Design review of a minibinder against diguanylate cyclase

The target is a diguanylate cyclase from Enterobacteriaceae.

Target sequence: MSDLDRFKRINDNYGHLQGDKVLQFVSRLLMDSVRPQDIAARIGGEEFVLLLNQTSSEAALQIAERIRLKLSSVDSASSGGQLPEPITISMGVFTATSTNTSAETCVECADKAMYEAKETGRNRVVVFR

Starting binder sequence: SAPMLRAMIGELADILQNSPEYSKEEHLDIAKRIIDLMAALQAEERPGRRVHVPVVLIDAPDN

The predicted pose of the binder on its target:
Amino acid sequence: MSDLDRFKRINDNYGHLQGDKVLQFVSRLLMDSVRPQDIAARIGGEEFVLLLNQTSSEAALQIAERIRLKLSSVDSASSGGQLPEPITISMGVFTATSTNTSAETCVECADKAMYEAKETGRNRVVVFR
Amino acid sequence: SAPMLRAMIGELADILQNSPEYSKEEHLDIAKRIIDLMAALQAEERPGRRVHVPVVLIDAPDN
């Protein structure tokens, strides 16, 4: 098993400046992959959120998978050295289909799905049921 | 009104994207406000249609 896709290991192996470049690269990839009406943002040290306006659950999954696959195909050379090695992401998706679903529930369900993606092998998208 | 809701969403998005000193909880609070505004905007622009606001959380690089 390789731990080379974990962010702590990126900082430990390559230093914090390289880790910061990795996060900047991921941020730009996310922003470039969504529409102007969508929002991509960093919410924690290595966590990000996408808020996809007027997007069905199926379309959201397709967007998430496109991003995941695109990132996984980038190596150090193709990133201009921003990625010291190939990296992957784990993503959780939840789409409310009722106006009765609170924003807190939306975030909580997406977080649970993201945790499942990590626990079942990482480098995958999970849609919350 | 729809123009007002769009303006509020834009302001909160700018804060969310440009406040690296905020905690995860503070960023999530802003994200939750945006989710509510997006739902309200869809309800105003598309009365009688379903509201769809997907939320995607990402742990990247993989932790």

All structures and outcomes here come from computational predictions of the interface, not from measurements.

Met38Tyr, in the binder's second helix, leaves predicted affinity about the same. Tyrosine keeps methionine's contacts with target Leu51 and Asn53 but trades packing against Ile39 for a hydrogen bond to the Gln37 backbone, apparently an even exchange. Methionine stays.

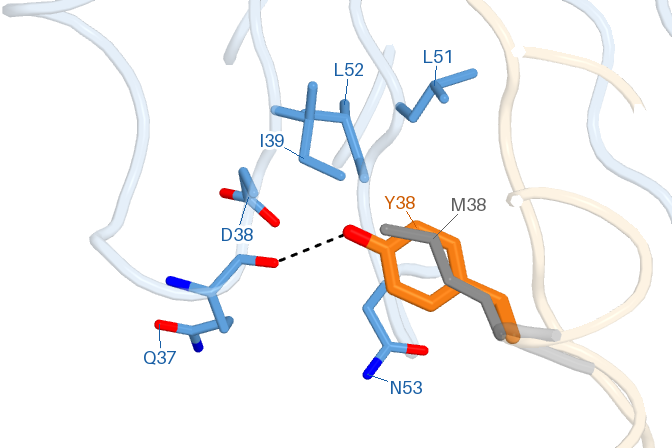
Met38Tyr near target Gln37, Ile39, Leu51 and Asn53, with the old side chain gray, the new one orange and target residues blue. Dashes in these pictures mark polar contacts in a single prediction; the text goes by what most predictions agree on, which may be fewer bonds.

Leu57Arg, in the binder's strand, ranks about level and is not kept. Arginine leaves target Val49 and forms salt bridges with Glu47 and Asp111. Lost nonpolar packing, along with contacts shed by binder Asp62, may offset these charge pairs.

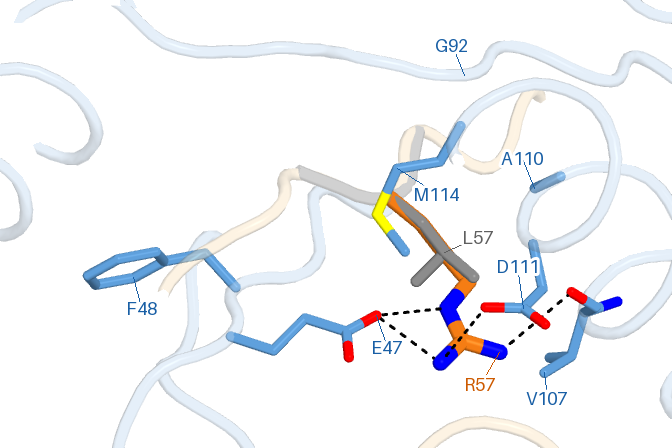
Leu57Arg with target Glu47, Val107, Ala110 and Asp111.

Val51Ser with Asp59Phe has a neutral predicted effect and is set aside. Binder loop position 51 loses only glancing contacts. Phe59 leaves target Met114 and Lys118 for the hydrophobic pocket around Leu30, Phe48 and Leu50. Binder Ile58 fills that pocket in the starting design, which suggests that the strand slips by one residue.

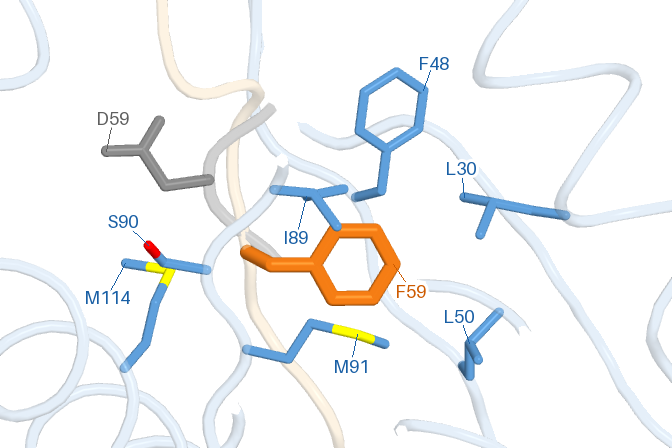
Asp59Phe with target Leu30, Phe48, Leu50, Ile89 and Met91.

With Pro61Asp, in the loop after the strand, predicted affinity rises sharply. Proline rests against target Phe7, Val22 and Ile87. Aspartate instead pairs its backbone with target Thr88 and hydrogen-bonds to Thr88, Ser90 and the backbones of Ile89 and Asn123, largely taking over from binder Asp62. A carboxylate and a backbone NH, both absent in proline, probably suit this polar site. This mutant becomes the best design so far.

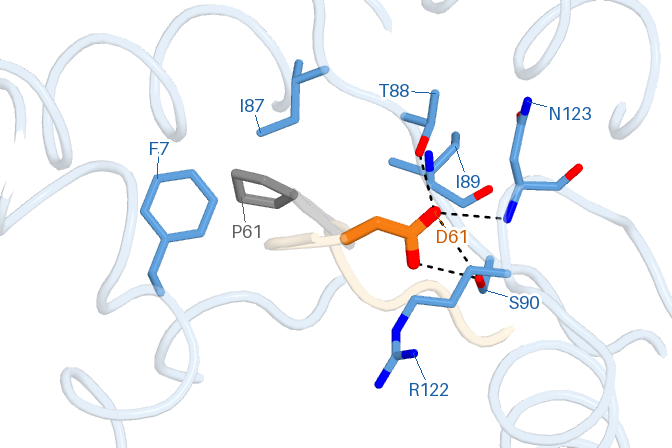
Pro61Asp with target Thr88, Ile89, Ser90, Arg122 and Asn123.

Asp59Lys makes little difference to predicted binding and is dropped. Aspartate forms a salt bridge with target Lys118 but lies near Glu46 and Glu47. Lysine bridges to target Asp3 and Glu46 but lies near Lys118, so either charge meets both attraction and repulsion.

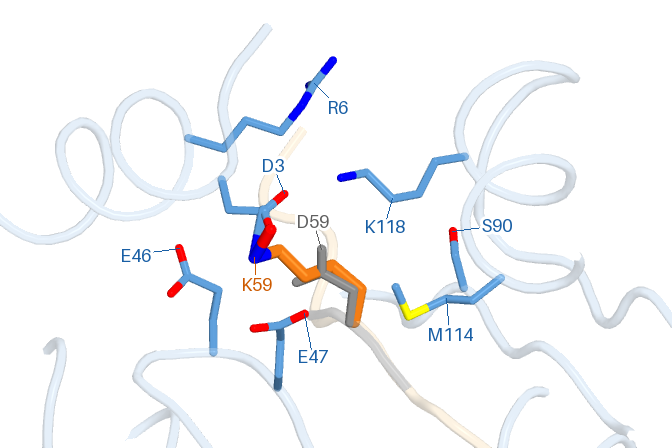
Asp59Lys among target Asp3, Glu46, Glu47 and Lys118.

Ala39Pro is predicted to impair binding. Alanine has no lasting contact, whereas proline touches target Thr99, but binder Met38 loses target Ile39 and binder His52 loses its backbone bond to target Gln54. Proline may distort the second helix and displace the loop beyond it.

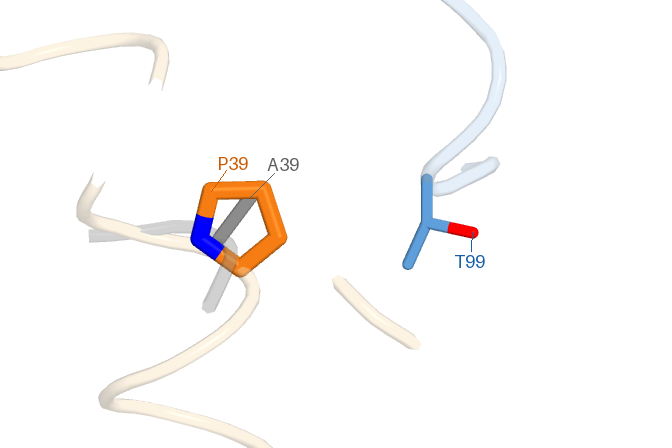
Ala39Pro beside target Thr99.

Lys32Arg and Ile34Leu, both in the second helix, together are predicted to strengthen binding. Arginine stays against target Ala103 and Glu104 but loses lysine's Glu104 salt bridge and Val107 contact. Leucine, like isoleucine, meets target Ile39 and Leu51. These contacts do not explain the gain, and neither replacement can be credited alone. Both join Asp61 in the best design so far.

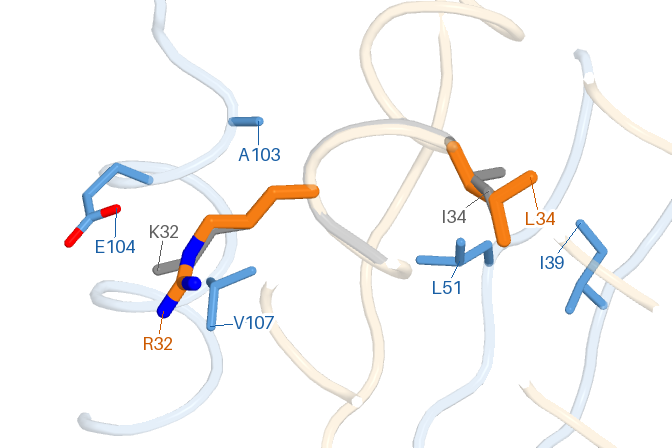
Lys32Arg and Ile34Leu with target Ile39, Leu51, Ala103 and Glu104.

Val55Asn makes predicted affinity fall steeply. This strand position keeps its backbone bond to target Phe94 but no longer packs against Leu51 and Ala110. A polar amide is probably a poor substitute for valine on that nonpolar surface.

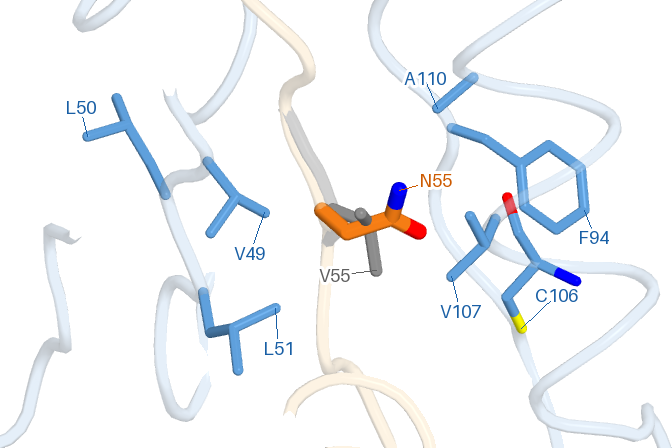
Val55Asn with target Leu51, Phe94 and Ala110.

The mutant combining Ala31Leu and Arg50Trp ranks far worse. In the second helix, alanine only grazes target Leu51, while leucine presses against Val49, Leu51 and Val107. Binder loop position 50 remains peripheral. Binder Lys24 and Leu28 lose packing against target Glu47 and Ile43, respectively, so the added bulk may nudge the helix away, though neither replacement is tested alone.

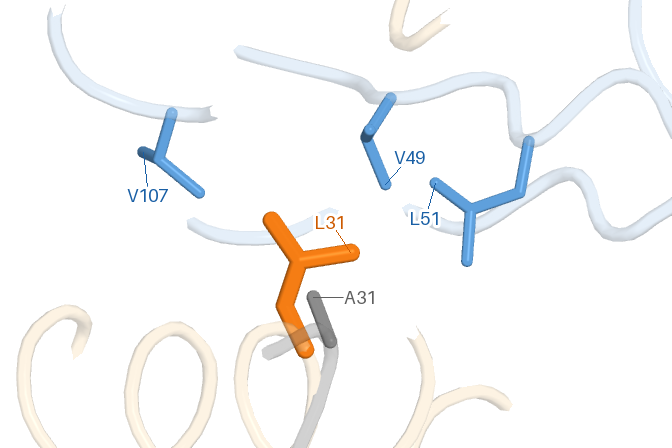
Ala31Leu with target Val49, Leu51 and Val107.

Asp59Lys, now made alongside Arg32 and Leu34, again leaves predicted affinity essentially unchanged. It exchanges a salt bridge to target Lys118 for one to Glu46 and still has a like charge nearby. Aspartate remains.

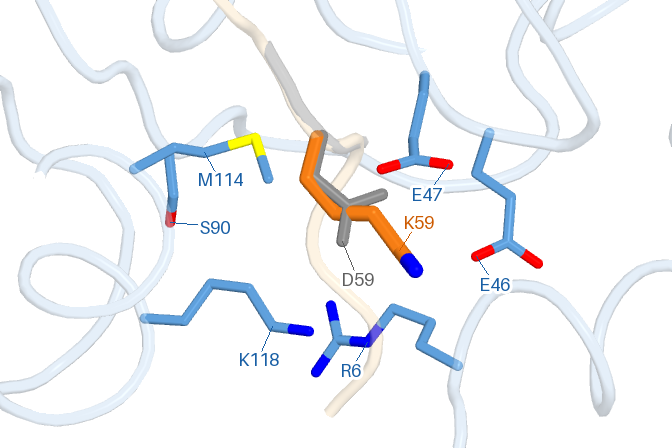
Asp59Lys with target Glu46, Glu47, Met114 and Lys118.

For Gln17Glu with Arg32Lys, the predicted effect is negative. In the first helix, glutamine hydrogen-bonds to the backbone of target Ala40; glutamate, whose side chain lacks a donor, loses that bond. Lysine recovers its contact with target Val107 and its salt bridge to Glu104. The lost hydrogen bond is a plausible cause, but removing arginine may also matter.

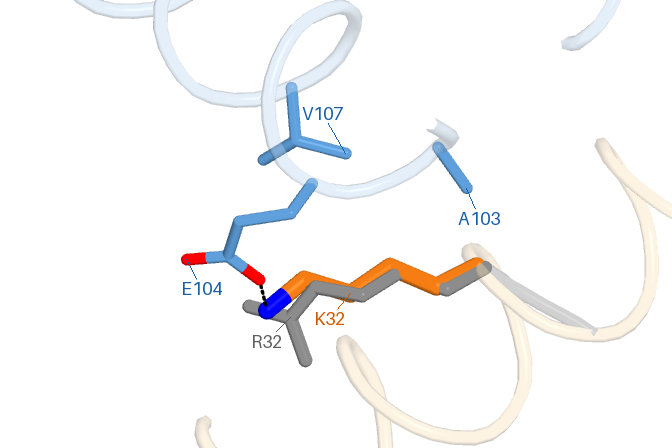
Arg32Lys with target Ala103, Glu104 and Val107.

Val53Leu with Asp59Arg ranks on a par with the best design so far and is not adopted. Loop position 53, previously in slight contact, gains a backbone bond to target Ala96. Arginine swaps the bridge to target Lys118 for bridges to Asp3 and Glu47 and a hydrogen bond to Tyr115, but approaches Arg6. The mixed charges may once more cancel.

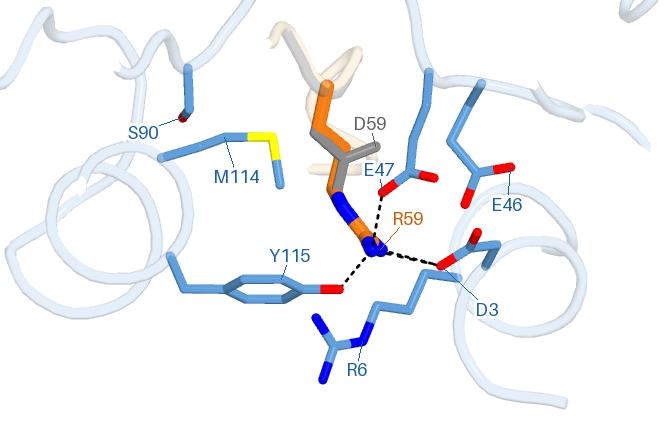
Asp59Arg with target Asp3, Arg6, Glu47 and Tyr115.

Leu34Tyr is predicted to weaken binding greatly. Tyrosine retains target Ile39 and Leu51 and adds a hydrogen bond to Asn53. However, binder Gln42 loses its hold on target Asn53 and Gln54, and binder Met38 leaves target Leu51. The large ring seems to gain its bond by displacing its neighbors.

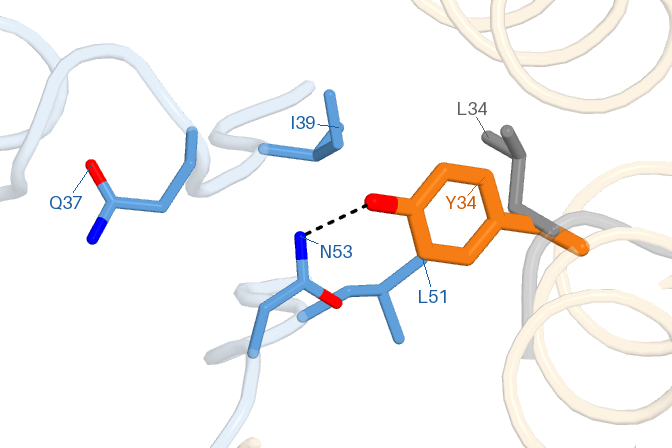
Leu34Tyr with target Ile39, Leu51 and Asn53.

Val55Asp has a strongly negative predicted effect. The binder shifts on the target, and position 55 gives up target Leu51, Phe94 and Ala110 for Leu52 and Thr95. As with asparagine, the likely problem is the cost of burying a polar group, this time a charged one.

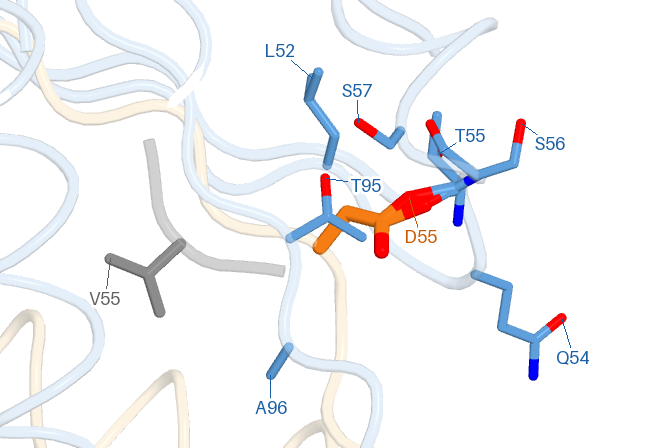
Val55Asp near target Leu52 and Thr95, with the old binder laid onto the new pose.

With Val56Trp and Asp62Tyr, predicted affinity falls a long way. Tryptophan keeps valine's contacts and also reaches target Ala60, Ile63, Ala64 and Ile67. Tyrosine adds contacts with target Ile10 and Ile87 but loses aspartate's hydrogen bonds to the Phe7 and Lys8 backbones. Crowding around the strand, lost bonds in the tail, or both could be responsible.

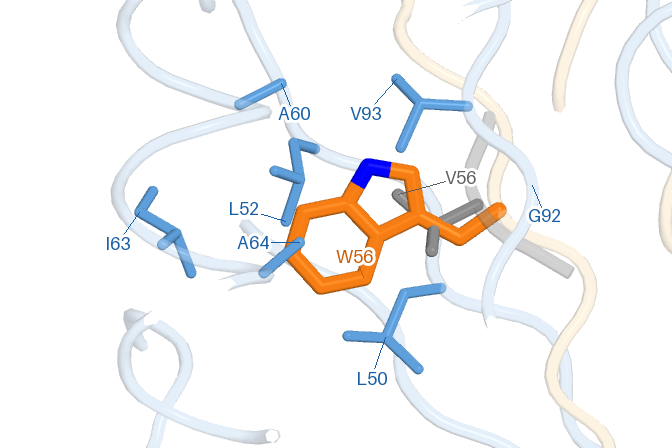
Val56Trp with target Leu50, Leu52, Ala60, Ile63 and Ala64.

Ala13Ser with Leu28Trp ranks much worse. Serine, in the first helix, touches target Ile39 as alanine does. Tryptophan, in the second, extends beyond target Ile43 to Val49 and Val107, while binder Lys24 loses its packing against target Glu47. This mutant alone cannot separate the two effects.

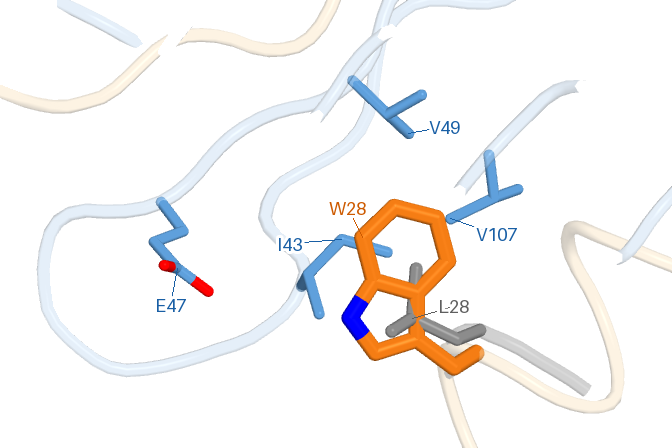
Leu28Trp with target Ile43, Glu47, Val49 and Val107.

Ala13Ser by itself leaves predicted binding much as it was and is not kept. Either small side chain lies against target Ile39. That points to Leu28Trp as the main cause of the preceding loss, probably through excess bulk.

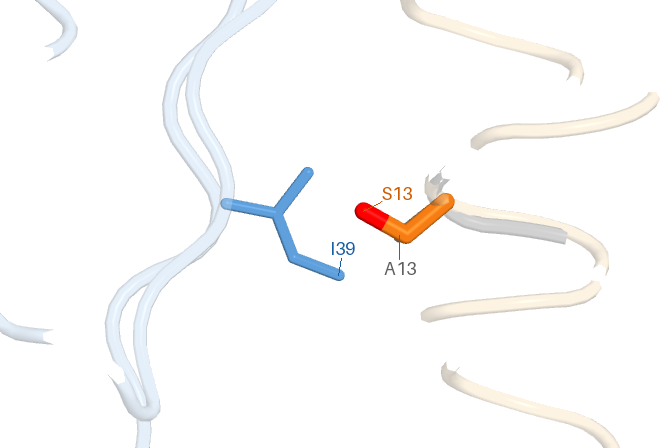
Ala13Ser beside target Ile39.

The best design overall carries Lys32Arg, Ile34Leu and Pro61Asp. It ranks far better than the start, and its interface is predicted with confidence.

Final binder sequence: SAPMLRAMIGELADILQNSPEYSKEEHLDIARRLIDLMAALQAEERPGRRVHVPVVLIDADDN

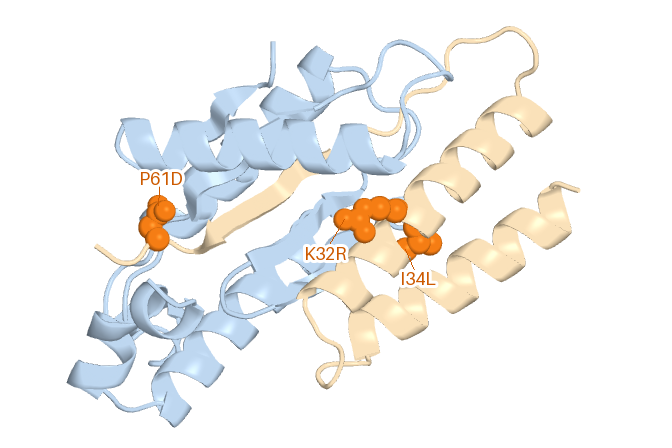
The final complex, with the target pale blue, the binder pale orange and the side chains changed by Lys32Arg, Ile34Leu and Pro61Asp as orange spheres.

The predictions favor a binder whose strand, positions 55 to 60, pairs with target backbone on both sides and sets Val55, Val56 and Ile58 against nonpolar residues. The clearest gain comes from aspartate at binder position 61, hydrogen-bonding around target Thr88 and Ser90. Binder position 57 tolerates arginine, and position 59 accepts either charge with no clear preference.

On the binder's helices, the predictions favor moderately sized aliphatic residues, with Leu28 against target Ile43 and Leu34 against target Ile39 and Leu51. Binder Arg32 and Leu34 are supported as a pair, and Gln17 is probably worth keeping. The predictions argue against polar side chains at binder position 55, proline at 39, large aromatics at 34 and probably 28, and the combinations Ala31Leu with Arg50Trp and Val56Trp with Asp62Tyr. Extra contacts from a larger side chain repeatedly fail to raise predicted affinity when existing ones are lost.